# Shaping a nanobody against SpoVG

The target is septation protein SpoVG from Eubacteriales, possibly just one domain of it. Its site is mostly strand, with loops and a little helix alongside.

Target sequence: MEITDIKLRKLFNEGPLEAIYSITFDNELALHDVKLVKKEEGYIVVMPNRRLSNGLFKDIVHPINSVFRDKISSQIVNFHKNSLSNSEITLK

Starting nanobody: EVKLVESGGGLVQPGGSLRLSCAASGSLDDFIAIGWYRQTPGKQRDLVADIISSGALNYGDSVKGRFTISRDNTKNTVYLQMNSLKPEDTAVYYCYGQDWLLRVYWGQGTQVTVSS

Folding the sequences together gives this model.
């Protein structure tokens, strides 16, 4: 399963949530609301989730093995970093 | 490891006030949601109040207008101010957090008892 497109949907300038992405797999399936969260040691890629009636958040979609999870995470993080380095406009 | 430590529980008369504190071992920014649940014997834990990462506040219907949740990021602490307490507020209050990987953390619980 290959990522065939990555689109930035929203960029934030405050808080730990930094960006929202949509990704497309094999030119056949789009996954929306993938969040990029800034941590002290890098980024976390957060799968689409919803808040349940008991108050807890739960994933709607997730990778089922660590190899694919790492592949998705690294490709989004690399895309994000490259997009920021190519922007000459401040994100303030 | 993530730790959540509650304090401030106790015995109080109806109409009284109590303030709970929940100290987190790390940054509050590590949580998508943090706040309190409560449990009476024989029942499930019910949401009392929480703060989600957007800053939005949520309250259970039975506590709206009486309880106020707040946080202090410099102390990594979340507070629950409980006013106009009623006997039905008697419960064990658990601090709760869910991180960005959706892992759930509970404190040990603190007893709040409201009786004459």
């Amino acid at each position: 399963m290959e990522i065939t497109d990555i689109k930035l949907r929203k960029l934030f300038n405050e808080g730990p949530l930094e960006a929202i992405y949509s990704i497309t797999f094999d030119n056949e399936l789009a996954l929306h609301d993938v969040k990029l969260v800034k941590k002290e040691e890098g980024y976390i890629v957060v799968m689409p989730n919803r808040r349940l009636s008991n108050g807890l958040f739960k994933d709607i979609v997730h990778p089922i093995n660590s190899v694919f999870r790492d592949k998705i995470s690294s490709q989004i993080v690399n895309f994000h970093k490259n997009s920021l380095s190519n922007s000459e406009i401040t994100l303030k | 490891e993530v730790k959540l430590v509650e304090s401030g529980g106790g015995l109080v008369q109806p109409g009284g006030s109590l303030r709970l504190s929940c100290a987190a071992s790390g940054s509050l920014d590590d949580f998508i949601a943090i706040g309190w649940y409560r449990q009476t014997p024989g029942k499930q834990r019910d949401l009392v109040a929480d703060i989600i990462s957007s800053g939005a506040l949520n309250y259970g219907d039975s506590v709206k207008g009486r309880f106020t949740i707040s946080r202090d990021n410099t102390k990594n602490t979340v507070y629950l101010q409980m006013n106009s307490l009623k006997p039905e507020d008697t419960a064990v209050y658990y601090c709760y957090g869910q991180d960005w990987l959706l892992r759930v953390y509970w404190g040990q619980g603190t007893q709040v008892t409201v009786s004459s």

Numbering runs sequentially along each chain, not by an antibody scheme. Every structure and change in binding here is predicted, not measured.

At the start, the binder's I32, A33, I52, Q98 and L102 surround target F57, and its W100 rests against target P16, V37 and V46. Binder D30 and D50 form salt bridges with target K39 and R51, respectively. Each trial makes swaps in the binder's leading design, called the parent.

## The CDR3 tip and its neighbours

Trial 1. What do N58->E and W100->M mean for binding? Prediction: greatly reduced binding. In the parent, binder N58 grazes target R51, while W100 covers target P16, V37 and V46. The variant cannot be placed reliably. Methionine may be too slender for that hydrophobic patch, though either swap could be responsible.

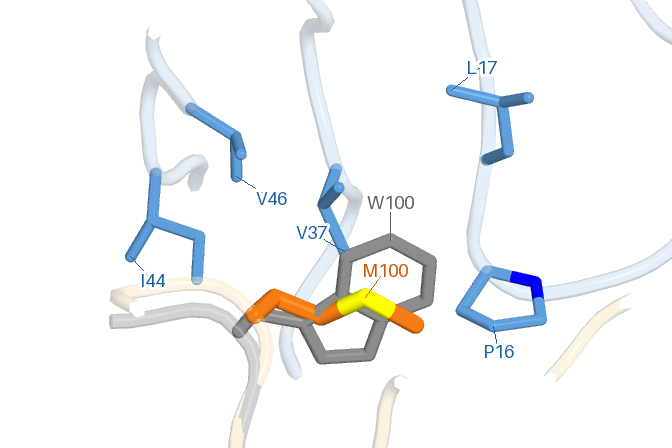
W100->M near target P16, V37 and V46, with the old side chain gray, the new one orange and target residues blue. Here and below, any dashes link polar atoms that lie close in one sampled model; the description keeps to bonds found in a majority of the models.

Trial 2. How does N58->Y with L102->F rank against the parent? Prediction: above it. Binder position 58 still only brushes target R51. At 102, phenylalanine keeps leucine's contacts with target F57 and D59, gives up K58 and reaches V46 and N49. The ring plausibly fills this space better, although binder L101 loosens from target I44. Both swaps carry forward.

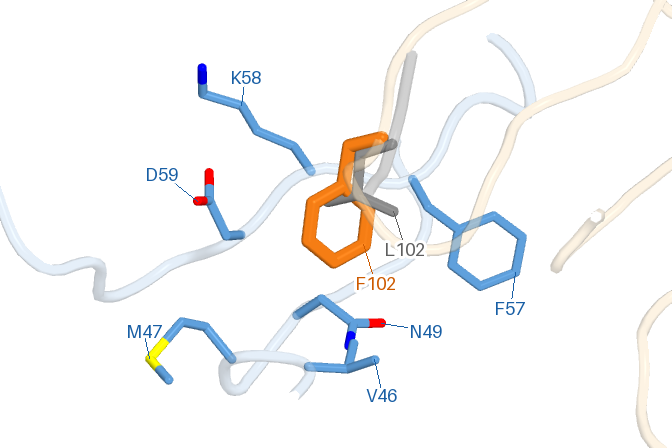
L102->F among target V46, N49, F57 and D59.

Trial 3. Do L101->Y and F102->I gain or lose affinity? Prediction: they lose a great deal. Binder Y101 settles against target I44, which leucine had skimmed, while W100 loses that contact. I102 touches target K58 but abandons V46 and D59, suggesting that a short, branched chain cannot span the ring's space.

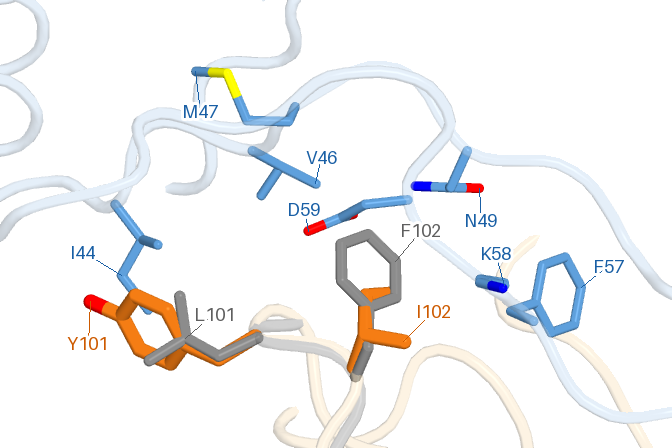
F102->I and L101->Y beside target I44, V46, F57 and D59.

## Around target K39, I44 and R51

Trial 4. Is the D30->I, D50->E variant worse at binding than the parent? Prediction: yes, far worse. Binder E50 preserves the salt bridge to target R51, but I30 cannot pair with target K39, and binder W100 slips off target I44. The missing charge pair or glutamate's extra length could be the cost.

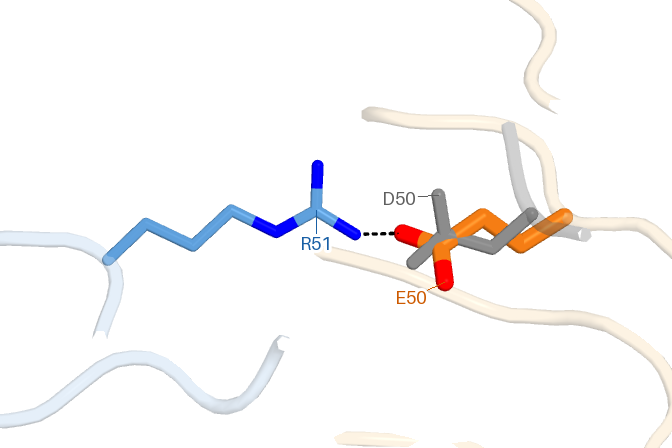
D50->E next to target R51.

Trial 5. What follows for binding from L101->R and F102->Y? Prediction: reduced binding. Binder R101 lies more closely on target I44 than leucine does. Y102 adds hydrogen bonds to target N49 and D59 but loses V46. A hydroxyl must shed water to enter an interface, and these bonds may not repay that.

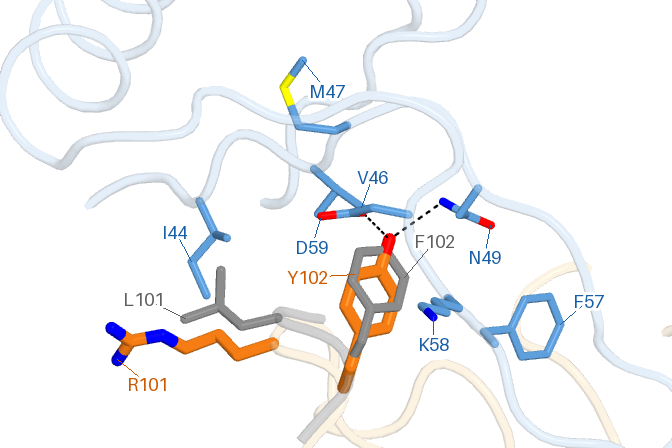
F102->Y and L101->R near target I44, V46, N49 and D59.

Trial 6. Where does D30->N with L101->Y rank? Prediction: about level with the parent, which stays. Binder N30 loses the bridge to target K39, while Y101 meets target I44 and Y96 gains a hydrogen bond to target R51. The bridge is either dispensable or compensated. Tyrosine at 101 seems tolerable, casting suspicion on F102->I in trial 3.

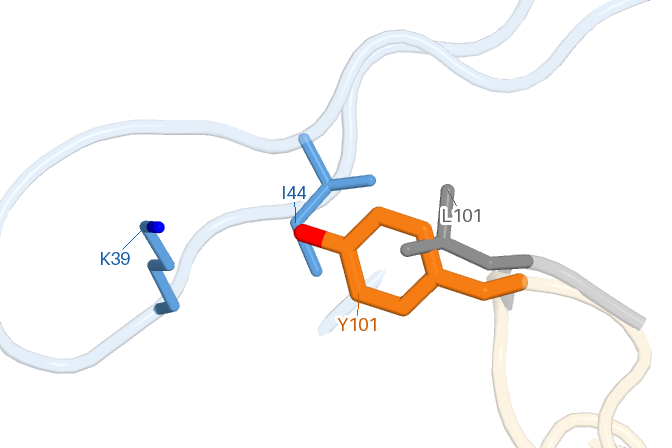
L101->Y with target K39 and I44.

Trial 7. Does affinity rise or fall with I52->T and L101->R? Prediction: it rises. Binder I52 rests on target F57, whereas threonine only skims F57 and R51. Binder R101, like leucine, hardly meets target I44. The contacts do not explain the gain, though polar side chains may suit these spots. Both swaps carry forward.

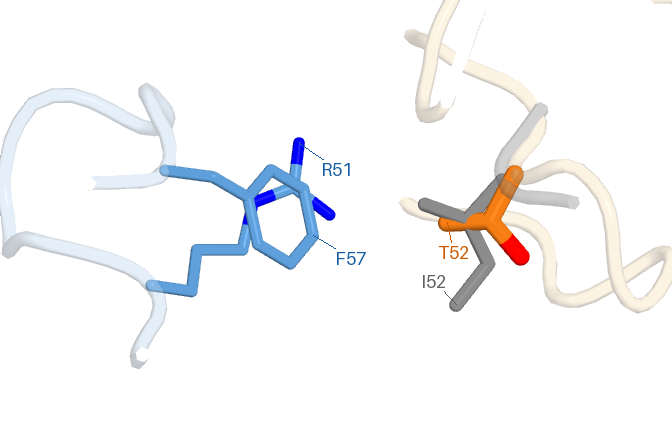
I52->T near target R51 and F57.

## The flanks of target F57 and I44

Trial 8. Is the I32->T, R101->F variant a weaker binder? Prediction: yes, weaker. Binder position 32 loses its hold on target F57, as might be expected of a smaller, polar side chain. Binder F101 lies against target I44, T52 gains target F57 and W100 gains target P16, yet these additions do not make up the difference.

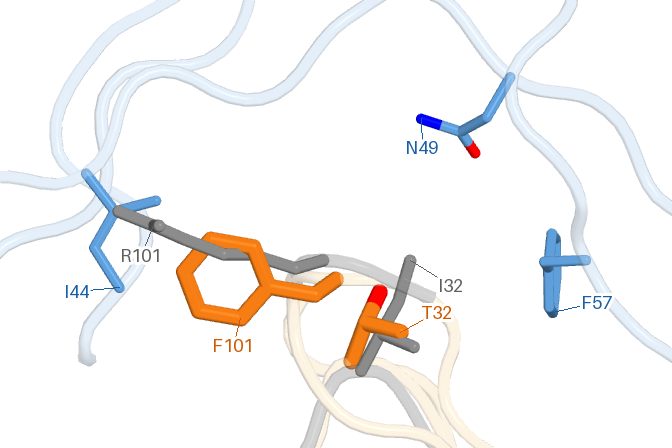
R101->F and I32->T beside target I44, N49 and F57.

Trial 9. What happens to binding with I32->V and R101->F? Prediction: it weakens. Binder V32 stays hydrophobic and keeps target F57, and F101 again meets target I44. Losing the F57 contact therefore cannot explain both this trial and the previous one, which points toward their shared phenylalanine.

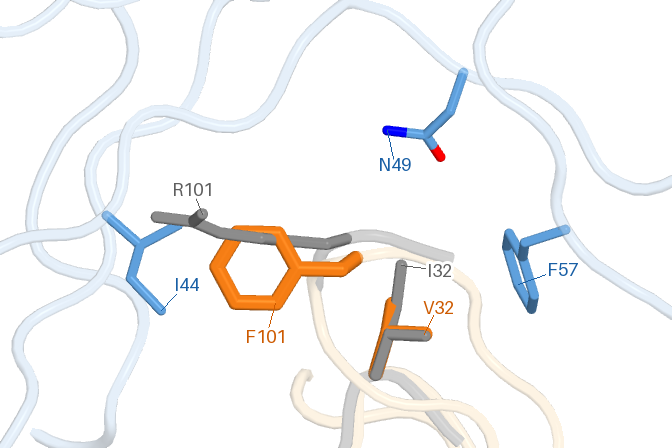
R101->F and I32->V with target I44, N49 and F57.

Trial 10. How does D50->Q with W100->V rank? Prediction: below the parent. Binder Q50 trades the salt bridge for hydrogen bonds to target R51 and the G55 backbone. V100 keeps target I44 but misses V37 and V46, and binder D29 and V104 lose target P16 and L56, respectively. Valine is probably too small for tryptophan's patch.

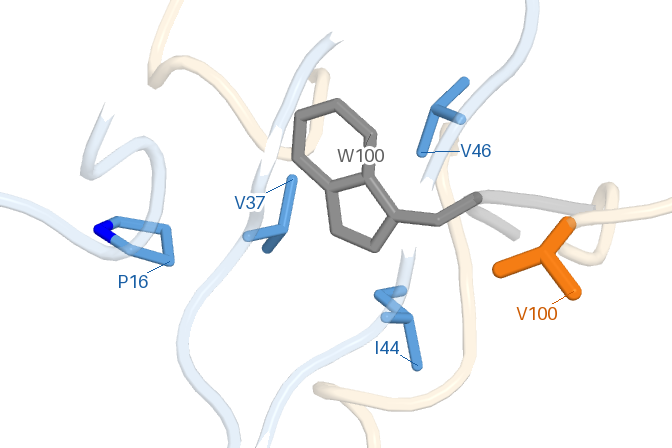
W100->V facing target P16, V37, I44 and V46.

Trial 11. Is affinity gained or lost with T52->I and R101->F? Prediction: it is lost. Binder I52 regains target F57 and F101 meets target I44, but binder F102 lets go of target V46. Phenylalanine at 101 now accompanies repeated declines, though never as a lone swap.

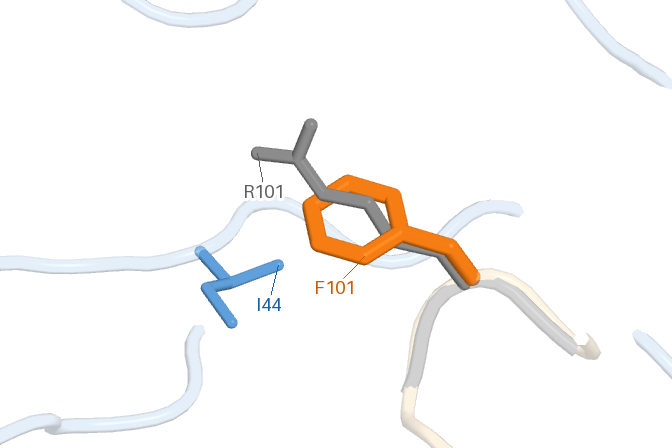
R101->F next to target I44.

## From target R51 across to P16

Trial 12. Does Y58->K with F102->Y bind worse than the parent? Prediction: yes, much worse. Binder K58 moves against target R51, bringing positive charges together. Binder Y102 again trades target V46 for hydrogen bonds to N49 and D59, and W100 loses target I44. Repulsion may compound the penalty suspected for tyrosine in trial 5.

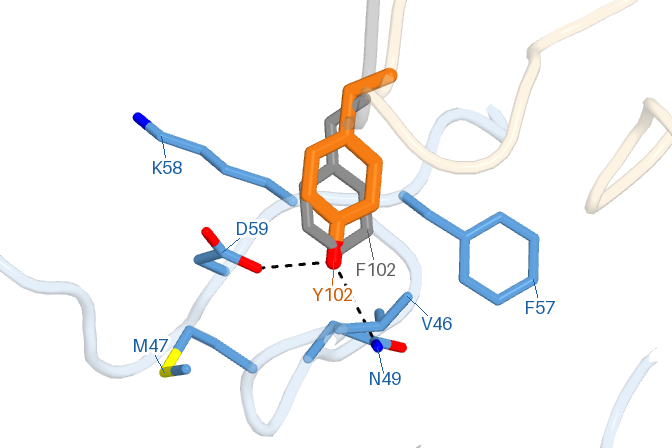
F102->Y among target V46, N49, F57 and D59.

Trial 13. What is the effect of D29->T and R101->Y? Prediction: essentially unaltered binding, so the parent stays. Binder T29 touches target P16 just as aspartate does, suggesting that charge matters little there. Binder Y101 adds contact with target I44 to no evident benefit. Its hydroxyl may make it more acceptable than phenylalanine at this edge.

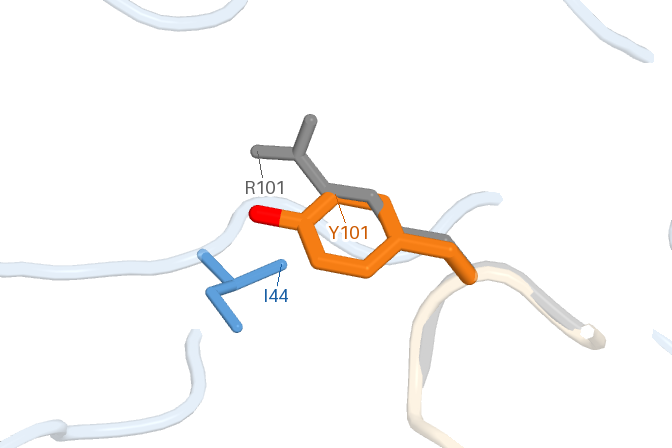
R101->Y beside target I44.

Trial 14. Where do D50->T and Y96->M place the design? Prediction: above the parent. Binder T50 gives up the salt bridge and only grazes target R51. M96 takes over tyrosine's contact with target L56, and binder T52 settles onto target F57. Flexible methionine may fit the leucine better, or a compact, neutral residue may suit position 50. Both swaps carry forward.

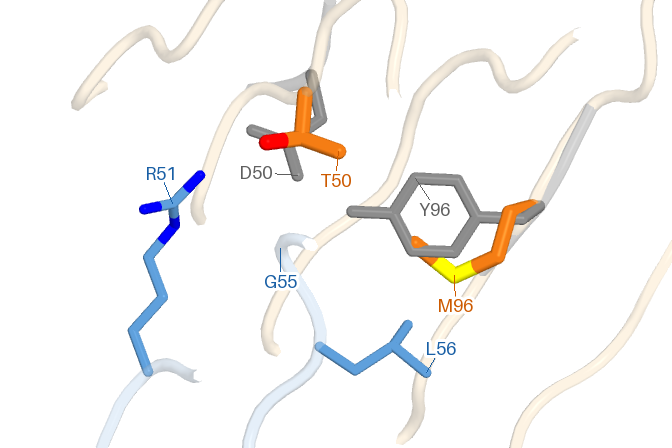
Y96->M and D50->T near target R51, G55 and L56.

## Along the target's G55 to D59 strand

Trial 15. Do Q98->Y and F102->V gain or lose affinity? Prediction: they lose heavily. In the parent, binder Q98 lies against target L56 and F57 and hydrogen-bonds to the F57 backbone, while F102 spans target V46, N49, F57 and D59. No dependable arrangement emerges for the variant. Tyrosine may crowd the strand while valine leaves a gap.

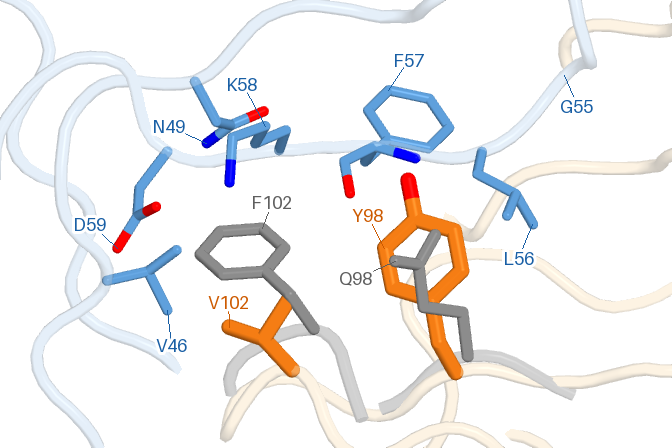
F102->V and Q98->Y, laid onto the parent's pose, near target V46, L56 and F57.

Trial 16. Is Y58->K with Q98->W worse at binding? Prediction: yes, by a wide margin. Binder Y58, which now lies against target R51, becomes a like charge, and Q98's backbone-binding amide becomes a bulky ring. The variant's position is uncertain, so repulsion and crowding remain inferences.

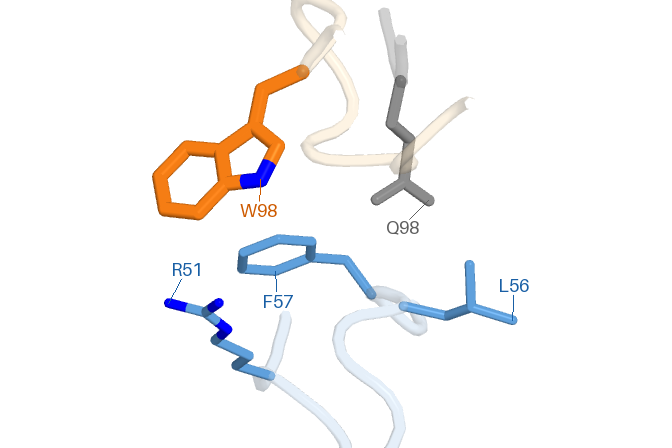
Q98->W beside target R51, L56 and F57.

Trial 17. How does binding respond to A33->Y and F102->T? Prediction: it falls sharply. Binder A33 sits against target F57, perhaps with no room for tyrosine, and threonine at 102 is unlikely to reach from target V46 to D59. The model offers no trustworthy complex in which to check either idea.

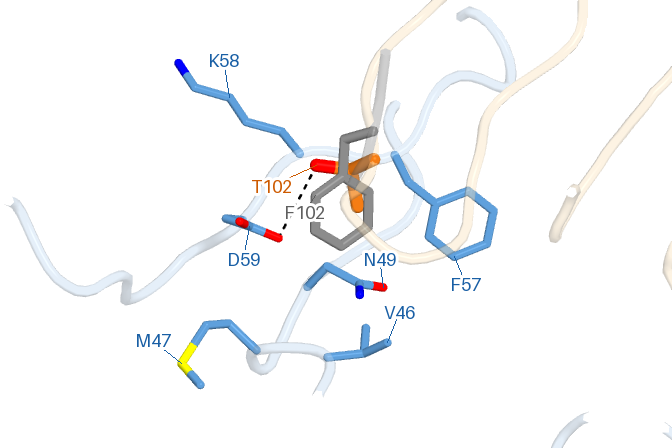
F102->T near target V46, N49, F57 and D59.

Trial 18. How does S53->P with Y58->N rank? Prediction: roughly level, and the parent stays. Binder P53 meets target P16 more fully than serine does, and N58 keeps target R51, while T52 and F102 lose target F57 and V46, respectively. Tyrosine at 58 looks optional, hinting that L102->F drove trial 2.

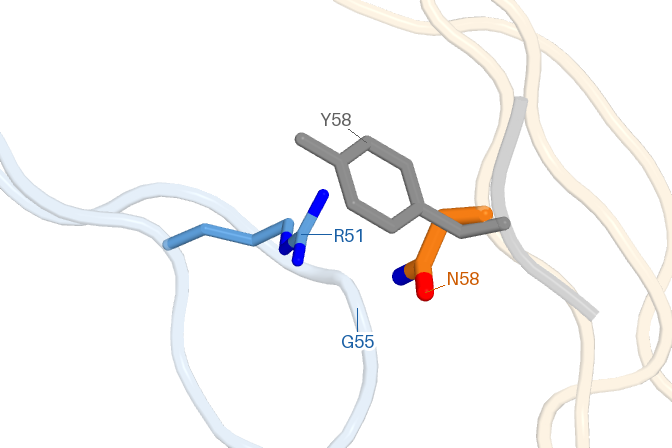
Y58->N next to target R51 and G55.

Trial 19. Does affinity grow or shrink with I32->Q and F102->E? Prediction: it shrinks. Binder Q32 keeps target F57 and adds a hydrogen bond to N49. E102 bonds to the backbone of target D59 but sits near its negative side chain and abandons V46, N49 and F57. Binder W100 also loses target I44. Repulsion and lost ring contacts probably outweigh the new bonds.

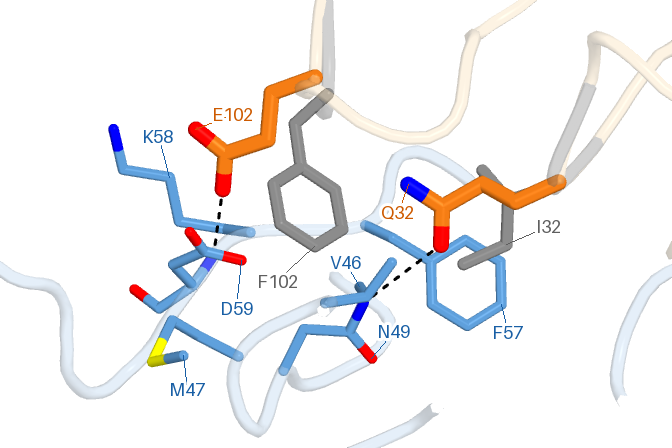
F102->E and I32->Q among target N49, F57 and D59.

## What the target asks for

The best design comes from trial 14 and is predicted to bind far better than the start, with a confidently modelled interface. It carries D50->T, I52->T, N58->Y, Y96->M, L101->R and L102->F.

Final sequence: EVKLVESGGGLVQPGGSLRLSCAASGSLDDFIAIGWYRQTPGKQRDLVATITSSGALYYGDSVKGRFTISRDNTKNTVYLQMNSLKPEDTAVYYCMGQDWRFRVYWGQGTQVTVSS

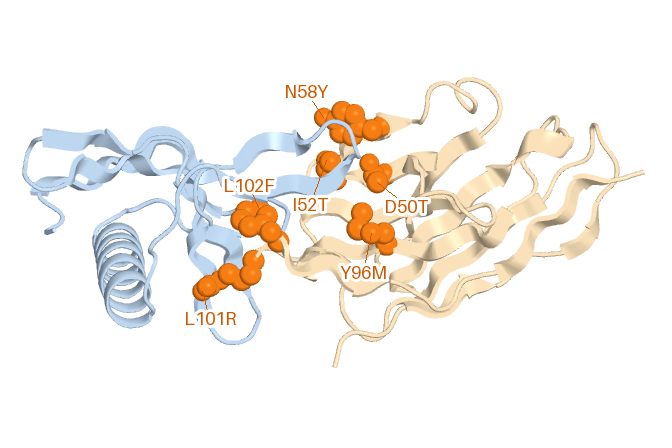
The final complex, with the target pale blue, the binder pale orange and side chains that differ from the start as orange spheres.

Because swaps come in pairs, each position's preference is an inference. The predictions favor large hydrophobic rings in CDR3: W100 over target P16, V37, I44 and V46, and F102 across target V46, N49, F57 and D59. They also favor keeping binder Q98 on the target's F57 backbone, I32 and a small A33 against that residue's ring, and M96 and V104 against target L56.

Compact, neutral threonines suit binder positions 50 and 52, and neither starting salt bridge appears essential. Position 58 accepts tyrosine or asparagine. Position 101 accepts tyrosine or arginine, even though arginine ends up near the like charge of target R69.

The predictions disfavor shrinking binder W100, replacing F102 with a smaller, acidic or hydroxyl-bearing residue, adding bulk at 33 or 98, and placing lysine at 58 or phenylalanine at 101. Filling the hydrophobic surface around target V46 and F57 appears to matter more than adding hydrogen bonds.